Nanobody variants against an Enterococcus DUF5405 domain-containing protein

The target was a DUF5405 domain-containing protein from Enterococcus, or possibly one domain of it.

Target sequence: MLNMRVLDYQITSDENSVSVNKARISEKNGKEVFSLVGHYPTLEMALRGVQKHYTLGEGTEIQTISDYRKALEKVHEAFQIELEEAE

Starting nanobody, numbered sequentially rather than by an antibody scheme: QVQLQESGGGLVQAGGSLRLSCAASGTTISRRIMGWYRQAPGKEREFVATILAGDGAGYADSVKGRFTISRDNAKNTVYLQMNSLKPEDTAVYYCAVYPSLRNNAPYWGQGTQVTVSS

Predicted starting complex, target first:
Amino acid sequence: MLNMRVLDYQITSDENSVSVNKARISEKNGKEVFSLVGHYPTLEMALRGVQKHYTLGEGTEIQTISDYRKALEKVHEAFQIELEEAE
Amino acid sequence: QVQLQESGGGLVQAGGSLRLSCAASGTTISRRIMGWYRQAPGKEREFVATILAGDGAGYADSVKGRFTISRDNAKNTVYLQMNSLKPEDTAVYYCAVYPSLRNNAPYWGQGTQVTVSS
């Protein structure tokens, strides 16, 4: 069963699917809250969902092609750390 | 044992800026949830800002747009940049780090005084 964090995403699994949830902060009390990003048939697809959500879901952070490239590099680095720890 | 040491507080005039620092020892702060809280005399401690494990940030409504939380993993330090300060921002500011299990209270620093004069 998967139970991991990549950036601010929580990735969990059951026998049927891999679920991705995004952590956010409640402005009222600073408590961590979660929003569903999606359900995916495999971890590979879930990681692609994280990449898409991270790079395309934050419009104020992505104003130039350079901003987009930096966001992709951060996602790729986060995936590499998880892959190396799994080995 | 986890220790947090805040610094950078002081007296500043309204409209001014301060940058608070929180140096951690006894733990690394990378991929940890860290926060800033404040407590004015006679009031309860209130949320100011939190930075998530993946560096997403959240702010209280009263400081949004004026304050920015950030971290430097190489220096094991969390920052709070405070701009456009108001007298109502006067408080002791506390740094906090949350255990990875989240079923425990955070570790608190000793606090740094921020005083904003009119």
């Amino acid at each position: 069963m998967l139970n991991m964090r990549v950036l601010d995403y929580q990735i969990t699994s059951d026998e049927n699917s891999v679920s991705v949830n995004k952590a956010r902060i409640s402005e009222k009390n600073g408590k961590e809250v979660f929003s569903l990003v999606g359900h995916y048939p495999t971890l590979e697809m879930a990681l692609r969902g994280v990449q898409k959500h991270y790079t395309l879901g934050e419009g104020t952070e992505i104003q130039t092609i350079s901003d987009y490239r930096k966001a992709l590099e951060k996602v790729h680095e986060a995936f590499q750390i998880e892959l190396e720890e799994a080995e | 044992q986890v220790q947090l040491q805040e610094s950078g507080g002081g007296l500043v005039q309204a409209g001014g800026s301060l940058r608070l620092s929180c140096a951690a020892s006894g733990t690394t702060i990378s991929r940890r949830i860290m926060g800033w809280y404040r407590q004015a005399p006679g009031k309860e401690r209130e949320f100011v800002a939190t930075i998530l494990a993946g560096d997403g940030a959240g702010y209280a409504d009263s400081v949004k747009g004026r304050f920015t939380i950030s971290r430097d993993n190489a220096k094991n330090t969390v920052y709070l940049q405070m701009n456009s300060l108001k007298p109502e921002d006067t408080a002791v500011y506390y740094c906090a780090v949350y255990p990875s299990l989240r079923n425990n209270a955070p570790y608190w620093g000793q606090g740094t005084q921020v005083t904003v004069s009119s």

All structures and effects described here were computed predictions, not measurements, and real binding may differ.

The first variant combined Leu52Met and Gly58Tyr in the binder's CDR2 and was a poorer predicted binder than the starting design, which remained the incumbent. Leu52 had rested against target Asp8, Ala23, Arg24, Ile25 and Glu32, while Gly58 had only grazed target Ile25. The variant could not be placed reliably, so its new contacts were unknown.

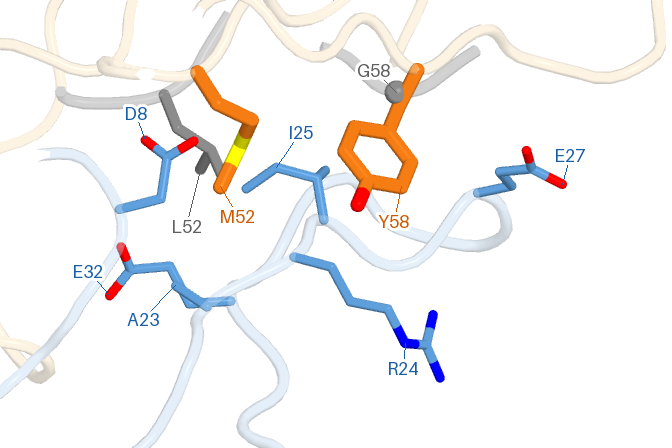
Leu52Met and Gly58Tyr near target Asp8, Arg24, Ile25 and Glu27, with old side chains gray, new ones orange and target residues blue. Throughout, dashed lines are the polar contacts of just the one model drawn; a bond that most other predictions lack is treated as absent in the text.

Arg31Ile in CDR1, together with Leu52Met, was predicted to strengthen binding, and both were kept. Arg31 had formed a salt bridge with target Glu85, whereas Ile31 lay against target Leu7 and the helical residues Ala78, Ile81 and Glu82, a largely nonpolar patch that plausibly suited it. The binder shifted, bringing its Thr28 onto target Ile81 and Glu85 and leaving Met52 against target Asp8 and Arg24.

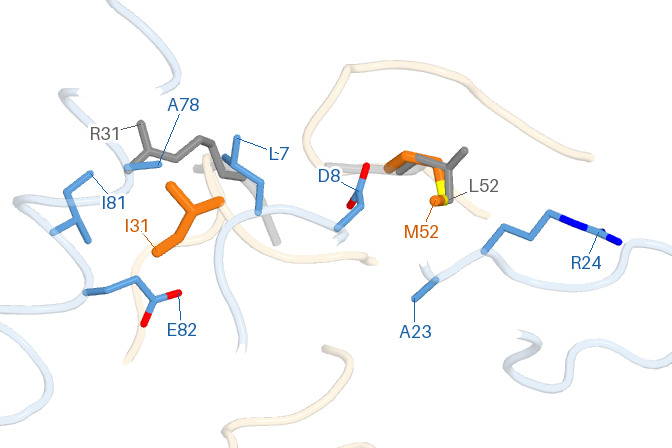
Arg31Ile and Leu52Met near target Leu7, Asp8, Arg24 and Ile81, with the earlier binder superposed on the variant's pose.

With Ile31Arg and the CDR3 mutations Pro99Ser and Asn104Gly, predicted binding was greatly reduced. No dependable binding mode emerged. Binder Pro99 and Asn104 had made only glancing contacts, so losing the Ile31 packing was one likely cause, although removing proline could also have loosened CDR3.

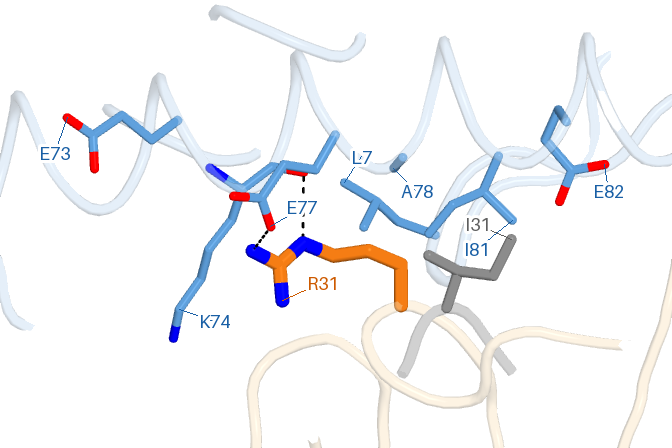
Ile31Arg with target Leu7, Ala78, Ile81 and Glu82.

Ile31Thr with Tyr59Trp was strongly disfavored by the calculation, and the arrangement of the complex became uncertain. Threonine offered less nonpolar surface to the patch around target Leu7. Binder Tyr59, in CDR2, had hydrogen-bonded to target Glu27 through its backbone, which a bulkier side chain might have displaced.

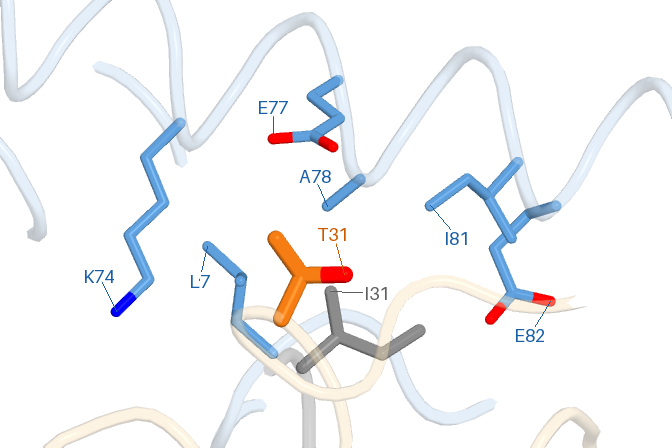
Ile31Thr beside target Leu7, Ala78 and Ile81.

Arg32Lys and Tyr59Arg gave a much poorer predicted binder. In the incumbent, Arg32 of CDR1 formed salt bridges with target Glu82 and Glu85, and the Tyr59 backbone bonded to target Glu27. Both interactions remained chemically possible, but the variant found no reliable position, and the contacts did not explain why.

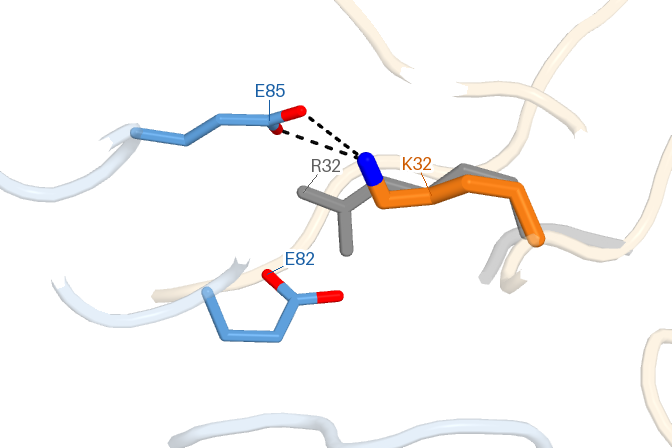
Arg32Lys with target Glu82 and Glu85.

Ile29Val with Asp55Gly improved predicted binding, and this variant became the incumbent. Binder residue 29, in CDR1, had no persistent target contact before or after, and Gly55 gave up a salt bridge to target Lys74 without replacing it. The contacts left the gain unexplained, though glycine may have eased the CDR2 turn.

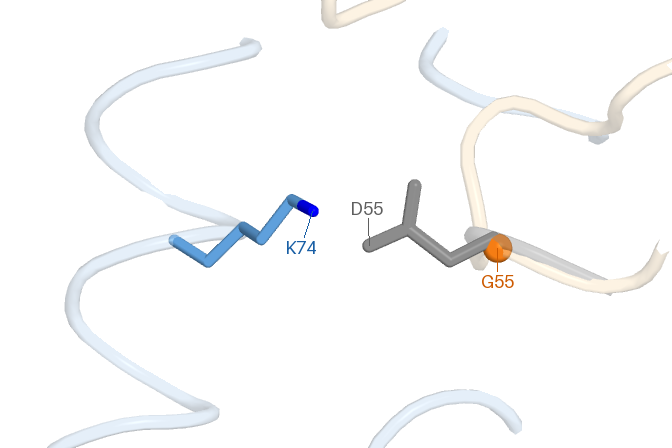
Asp55Gly with target Lys74.

The modelled interaction got much weaker with Ile31Glu and Tyr98Trp, and the binder's placement was no longer trustworthy. Glutamate would have brought a negative charge into the patch that Ile31 had covered, close to target Glu82. Tyr98, in CDR3, had lain against target Ile25 and Glu32 and bonded to the target Gly30 backbone, an arrangement that tryptophan might not have reproduced.

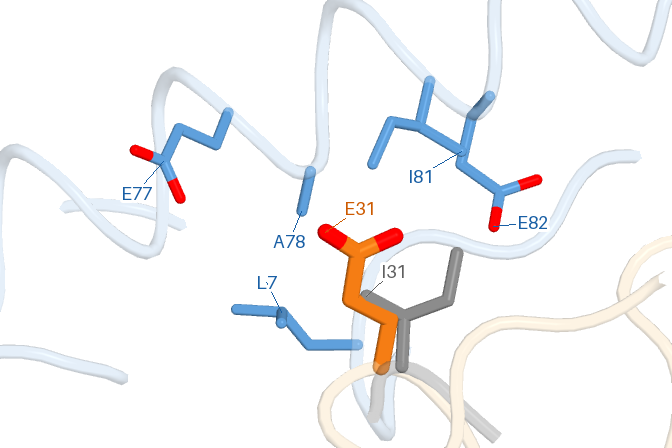
Ile31Glu with target Leu7, Glu77, Ile81 and Glu82.

Ser30Leu in CDR1 and Ala57Thr in CDR2 left predicted binding essentially unchanged and were not adopted. Neither serine nor leucine at binder position 30 engaged the target steadily, and Thr57 merely brushed target Glu27, as alanine had. The larger side chains apparently found nothing more to cover.

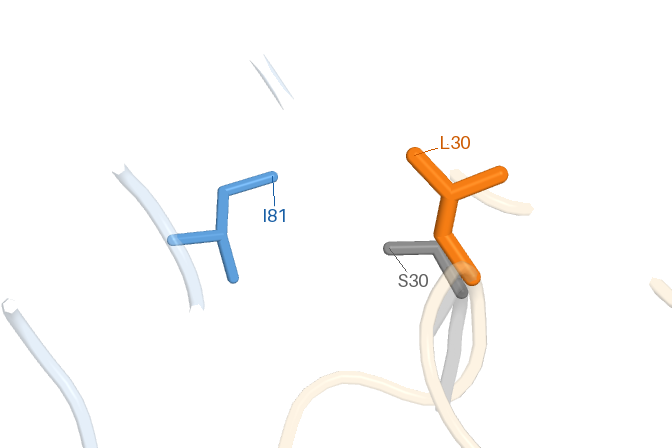
Ser30Leu near target Ile81.

Ile31Asn with Tyr98Asn was neither favored nor disfavored by the calculation, so the incumbent stayed. Asn31 kept contact with target Leu7 and hydrogen-bonded to target Lys74. Asn98 lost the tyrosine's packing against target Ile25 and Glu32 and its bond to the target Gly30 backbone. The binder moved, and new contacts, including a hydrogen bond from its Thr50 to target Glu32, may have compensated.

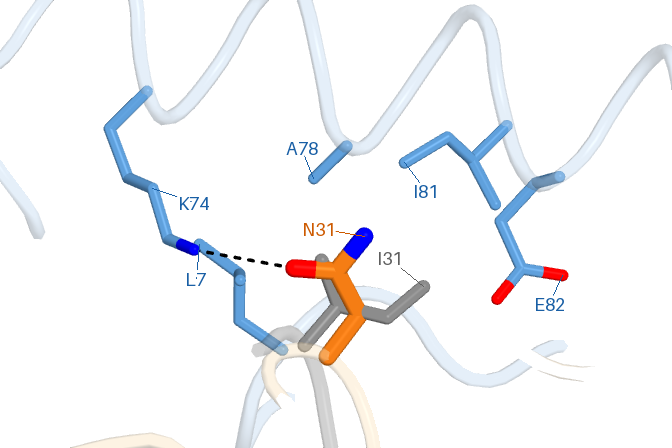
Ile31Asn with target Leu7, Lys74, Ala78 and Ile81.

Thr28Val and Thr50Ser were predicted to weaken binding. Thr28, in CDR1, had touched target Ile81 and hydrogen-bonded to target Glu85, and valine, which lacks the hydroxyl, did neither. In CDR2, Ser50 exchanged packing against target Ile25 for a bond to the target Gly30 backbone. The binder shifted and its Ile31 came away from target Leu7, Ala78 and Ile81, which probably contributed to the loss.

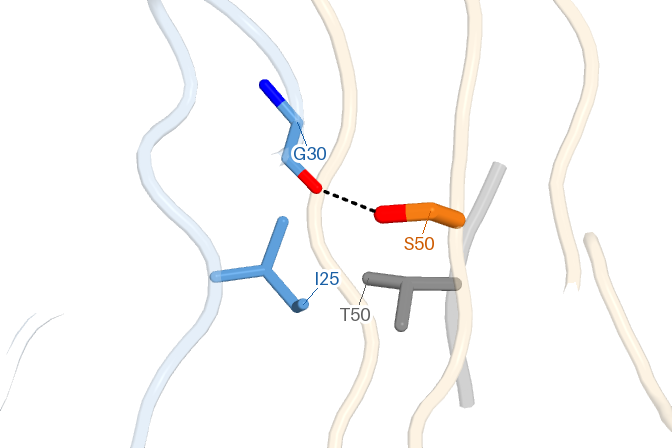
Thr50Ser with target Ile25 and Gly30.

A variant carrying Ile31Tyr, Arg32Lys and Asn104Tyr was disfavored by the calculation. Tyr31 covered most of the isoleucine's patch, reached target Lys74 and hydrogen-bonded to target Glu77. Lys32 kept the salt bridges to target Glu82 and Glu85, and Tyr104 bonded to target Asn3, where the asparagine had only skimmed target Glu32. These plausible-looking contacts did not account for the result.

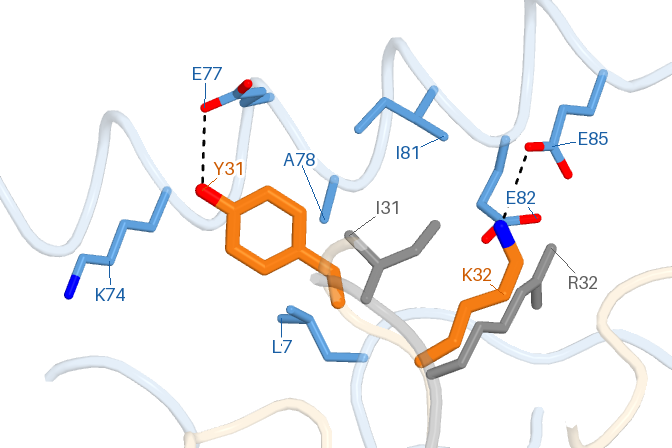
Ile31Tyr and Arg32Lys with target Leu7, Glu77, Glu82 and Glu85.

Predicted binding was sharply reduced by Thr50Met and Ala53Lys in CDR2. Thr50 had sat against target Ile25, and Ala53 against target Leu7 with its backbone bonded to target Asp8. The variant had no well-defined position on the target, perhaps because one or both of these close-fitting sites lacked room for a long side chain.

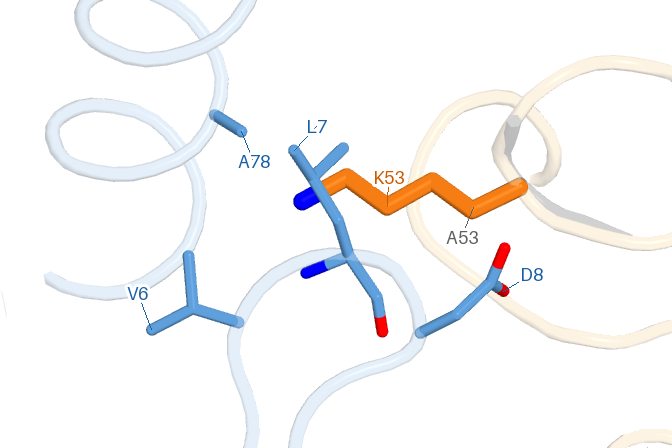
Ala53Lys near target Val6, Leu7, Asp8 and Ala78, with the variant superposed on the incumbent's pose.

With Ala53Gly, Gly58Tyr and Tyr98Phe, the modelled interaction stayed about the same, and the incumbent was retained. Gly53 lost the packing against target Leu7 but made backbone bonds to target Asp8 and Lys74. Tyr58 gained packing against target Ile25 and Glu27, while Phe98 kept target Glu32 but lost target Ile25 and the bond to target Gly30. Gains and losses may have cancelled.

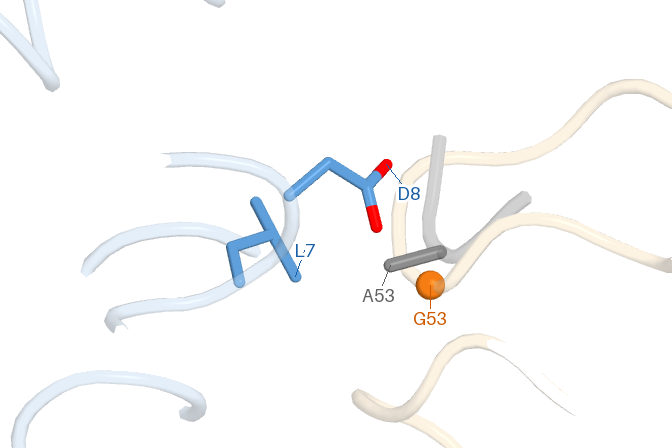
Ala53Gly with target Leu7 and Asp8.

Arg32Asn, Tyr98Leu and Ser100Asp produced a far poorer predicted binder, whose contacts could not be read reliably. Neutral asparagine could not keep the salt bridges to target Glu82 and Glu85, and leucine had no hydroxyl for the target Gly30 backbone. Ser100, in CDR3, had only grazed target Arg5. The shift toward negative charge may have been ill suited to the acidic target helix.

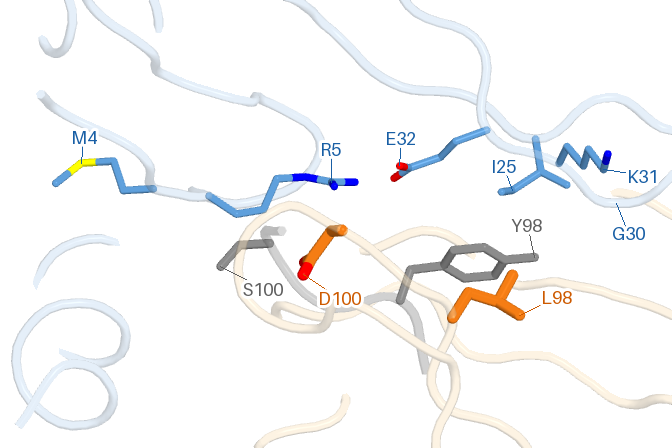
Tyr98Leu and Ser100Asp with target Arg5, Ile25, Gly30 and Glu32.

Val29Ile, Ile31Arg and Pro99Ser were predicted to weaken binding greatly, and no credible complex was found. Binder Val29 had made no lasting contact and Pro99 only faint ones, which pointed to the loss of Ile31 from the nonpolar patch. However, Pro99Ser had accompanied Ile31Arg in the earlier variant too, so their effects could not be separated.

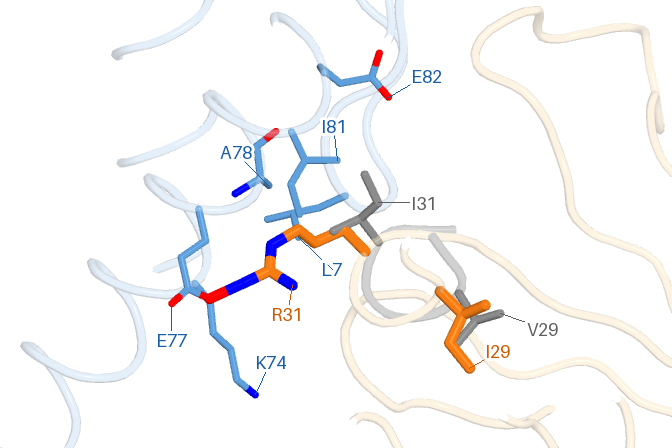
Ile31Arg and Val29Ile near target Leu7, Ala78, Ile81 and Glu82.

Predicted binding was about unchanged by Ala53Ser and Leu101Tyr, and neither was kept. Ser53 retained the backbone bond to target Asp8 and added a side-chain bond to it, but the packing against target Leu7 and the bond from binder Gly54 to target Asp8 were lost. In CDR3, Tyr101 lay against target Ala86, whereas leucine had just reached target Asn3. The exchange appeared roughly even.

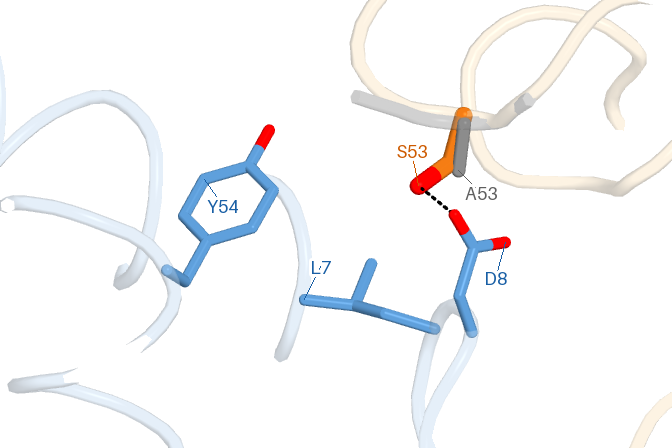
Ala53Ser with target Leu7, Asp8 and Tyr54.

The CDR3 mutations Pro99Val, Arg102His and Asn104Val gave a comparable predicted binder, leaving the incumbent in place. Val99 brushed target Arg5 much as proline had, His102 gained packing against target Asn3, and Val104 lost a marginal contact with target Glu32. These positions seemed to contribute little to this interface.

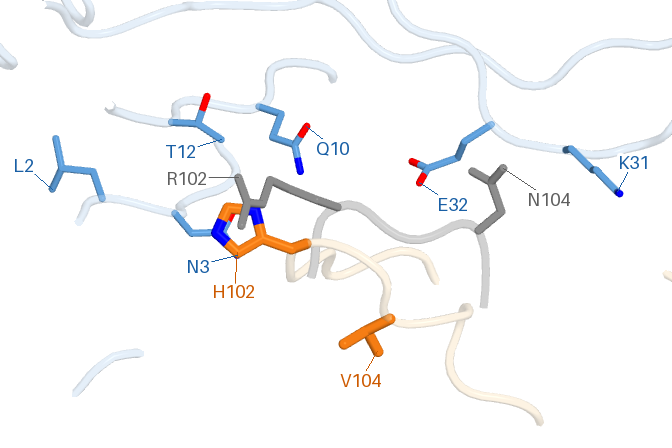
Arg102His and Asn104Val near target Asn3, Gln10, Lys31 and Glu32.

Ala57Thr with Gly58Tyr was favored by the calculation, and both were carried forward. Thr57 made no steady contact, but Tyr58 lay across target Arg24, Ile25 and Glu27, where glycine had scarcely touched, and binder Met52 gained packing against target Ala23 and Ile25. The ring was the likelier contributor, although it was never tested alone and had brought no gain alongside other mutations.

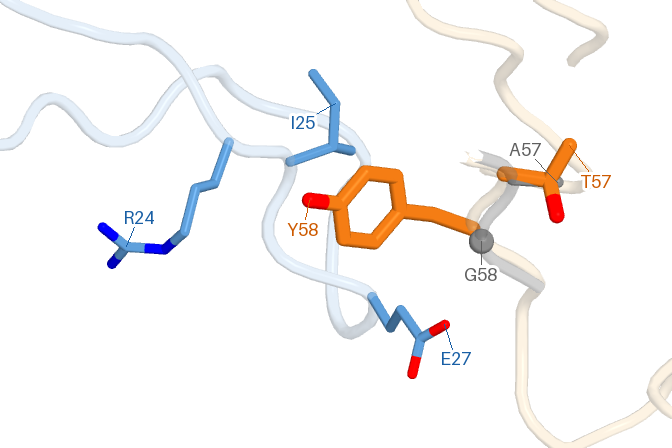
Gly58Tyr and Ala57Thr with target Arg24, Ile25 and Glu27.

The modelled interaction got stronger with Asn103Val, Asn104Gly and Pro106Leu in CDR3, and all three were kept. Asn103 had grazed target Lys31, none of the new residues touched the target persistently, and binder Ile31 lost its contact with target Glu82. The contacts offered no explanation, though a change in the loop's shape or flexibility was possible.

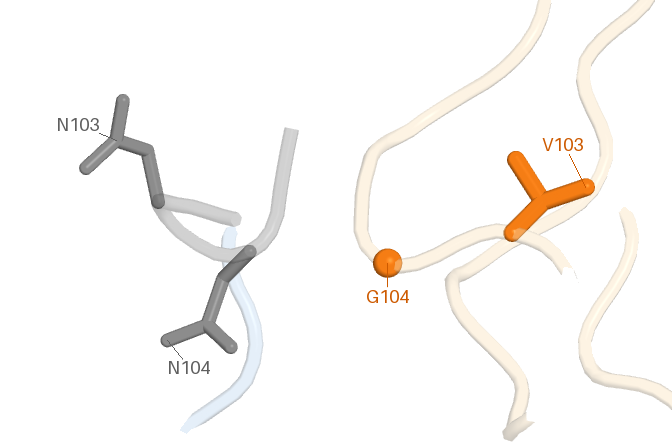
Asn104Gly and Asn103Val, with the earlier binder superposed on the variant's pose and no target residue near enough to be drawn.

That variant was the best overall and a far better predicted binder than the starting design, with moderate confidence in its modelled interface. It carried Ile29Val, Arg31Ile, Leu52Met, Asp55Gly, Ala57Thr, Gly58Tyr, Asn103Val, Asn104Gly and Pro106Leu.

Final nanobody: QVQLQESGGGLVQAGGSLRLSCAASGTTVSIRIMGWYRQAPGKEREFVATIMAGGGTYYADSVKGRFTISRDNAKNTVYLQMNSLKPEDTAVYYCAVYPSLRVGALYWGQGTQVTVSS

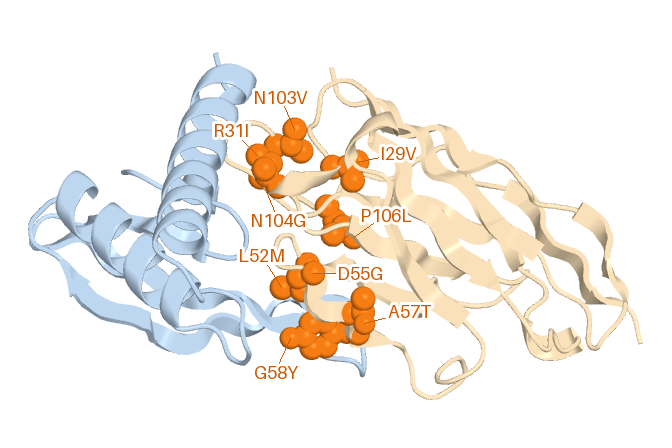
The final complex, with the target pale blue, the binder pale orange and side chains that differ from the starting design as orange spheres.

On the target helix, the predictions favored a compact nonpolar side chain at binder position 31, with isoleucine covering target Leu7, Ala78 and Ile81. Beside it, they favored a hydroxyl at binder position 28 for target Glu85 and arginine at position 32 for target Glu82 and Glu85. In the final model, binder Leu101 and Arg102 also lay against this end of the helix.

Around target Ile25, the favored design used the aromatic rings of binder Phe47, Tyr58 and Tyr98 together with Thr50 and Met52. Small residues at binder positions 53 and 54 made backbone bonds to target Asp8, binder Tyr37 and Tyr98 bonded to the target Gly30 backbone, and binder Tyr59 and Lys64 engaged target Glu27.

The predictions disfavored variants with a charged residue at binder position 31, long side chains at positions 50 and 53, or replacements of Thr28, Arg32 or Tyr59. Because every variant combined mutations, these preferences remained inferences, and added contacts alone did not ensure better predicted binding.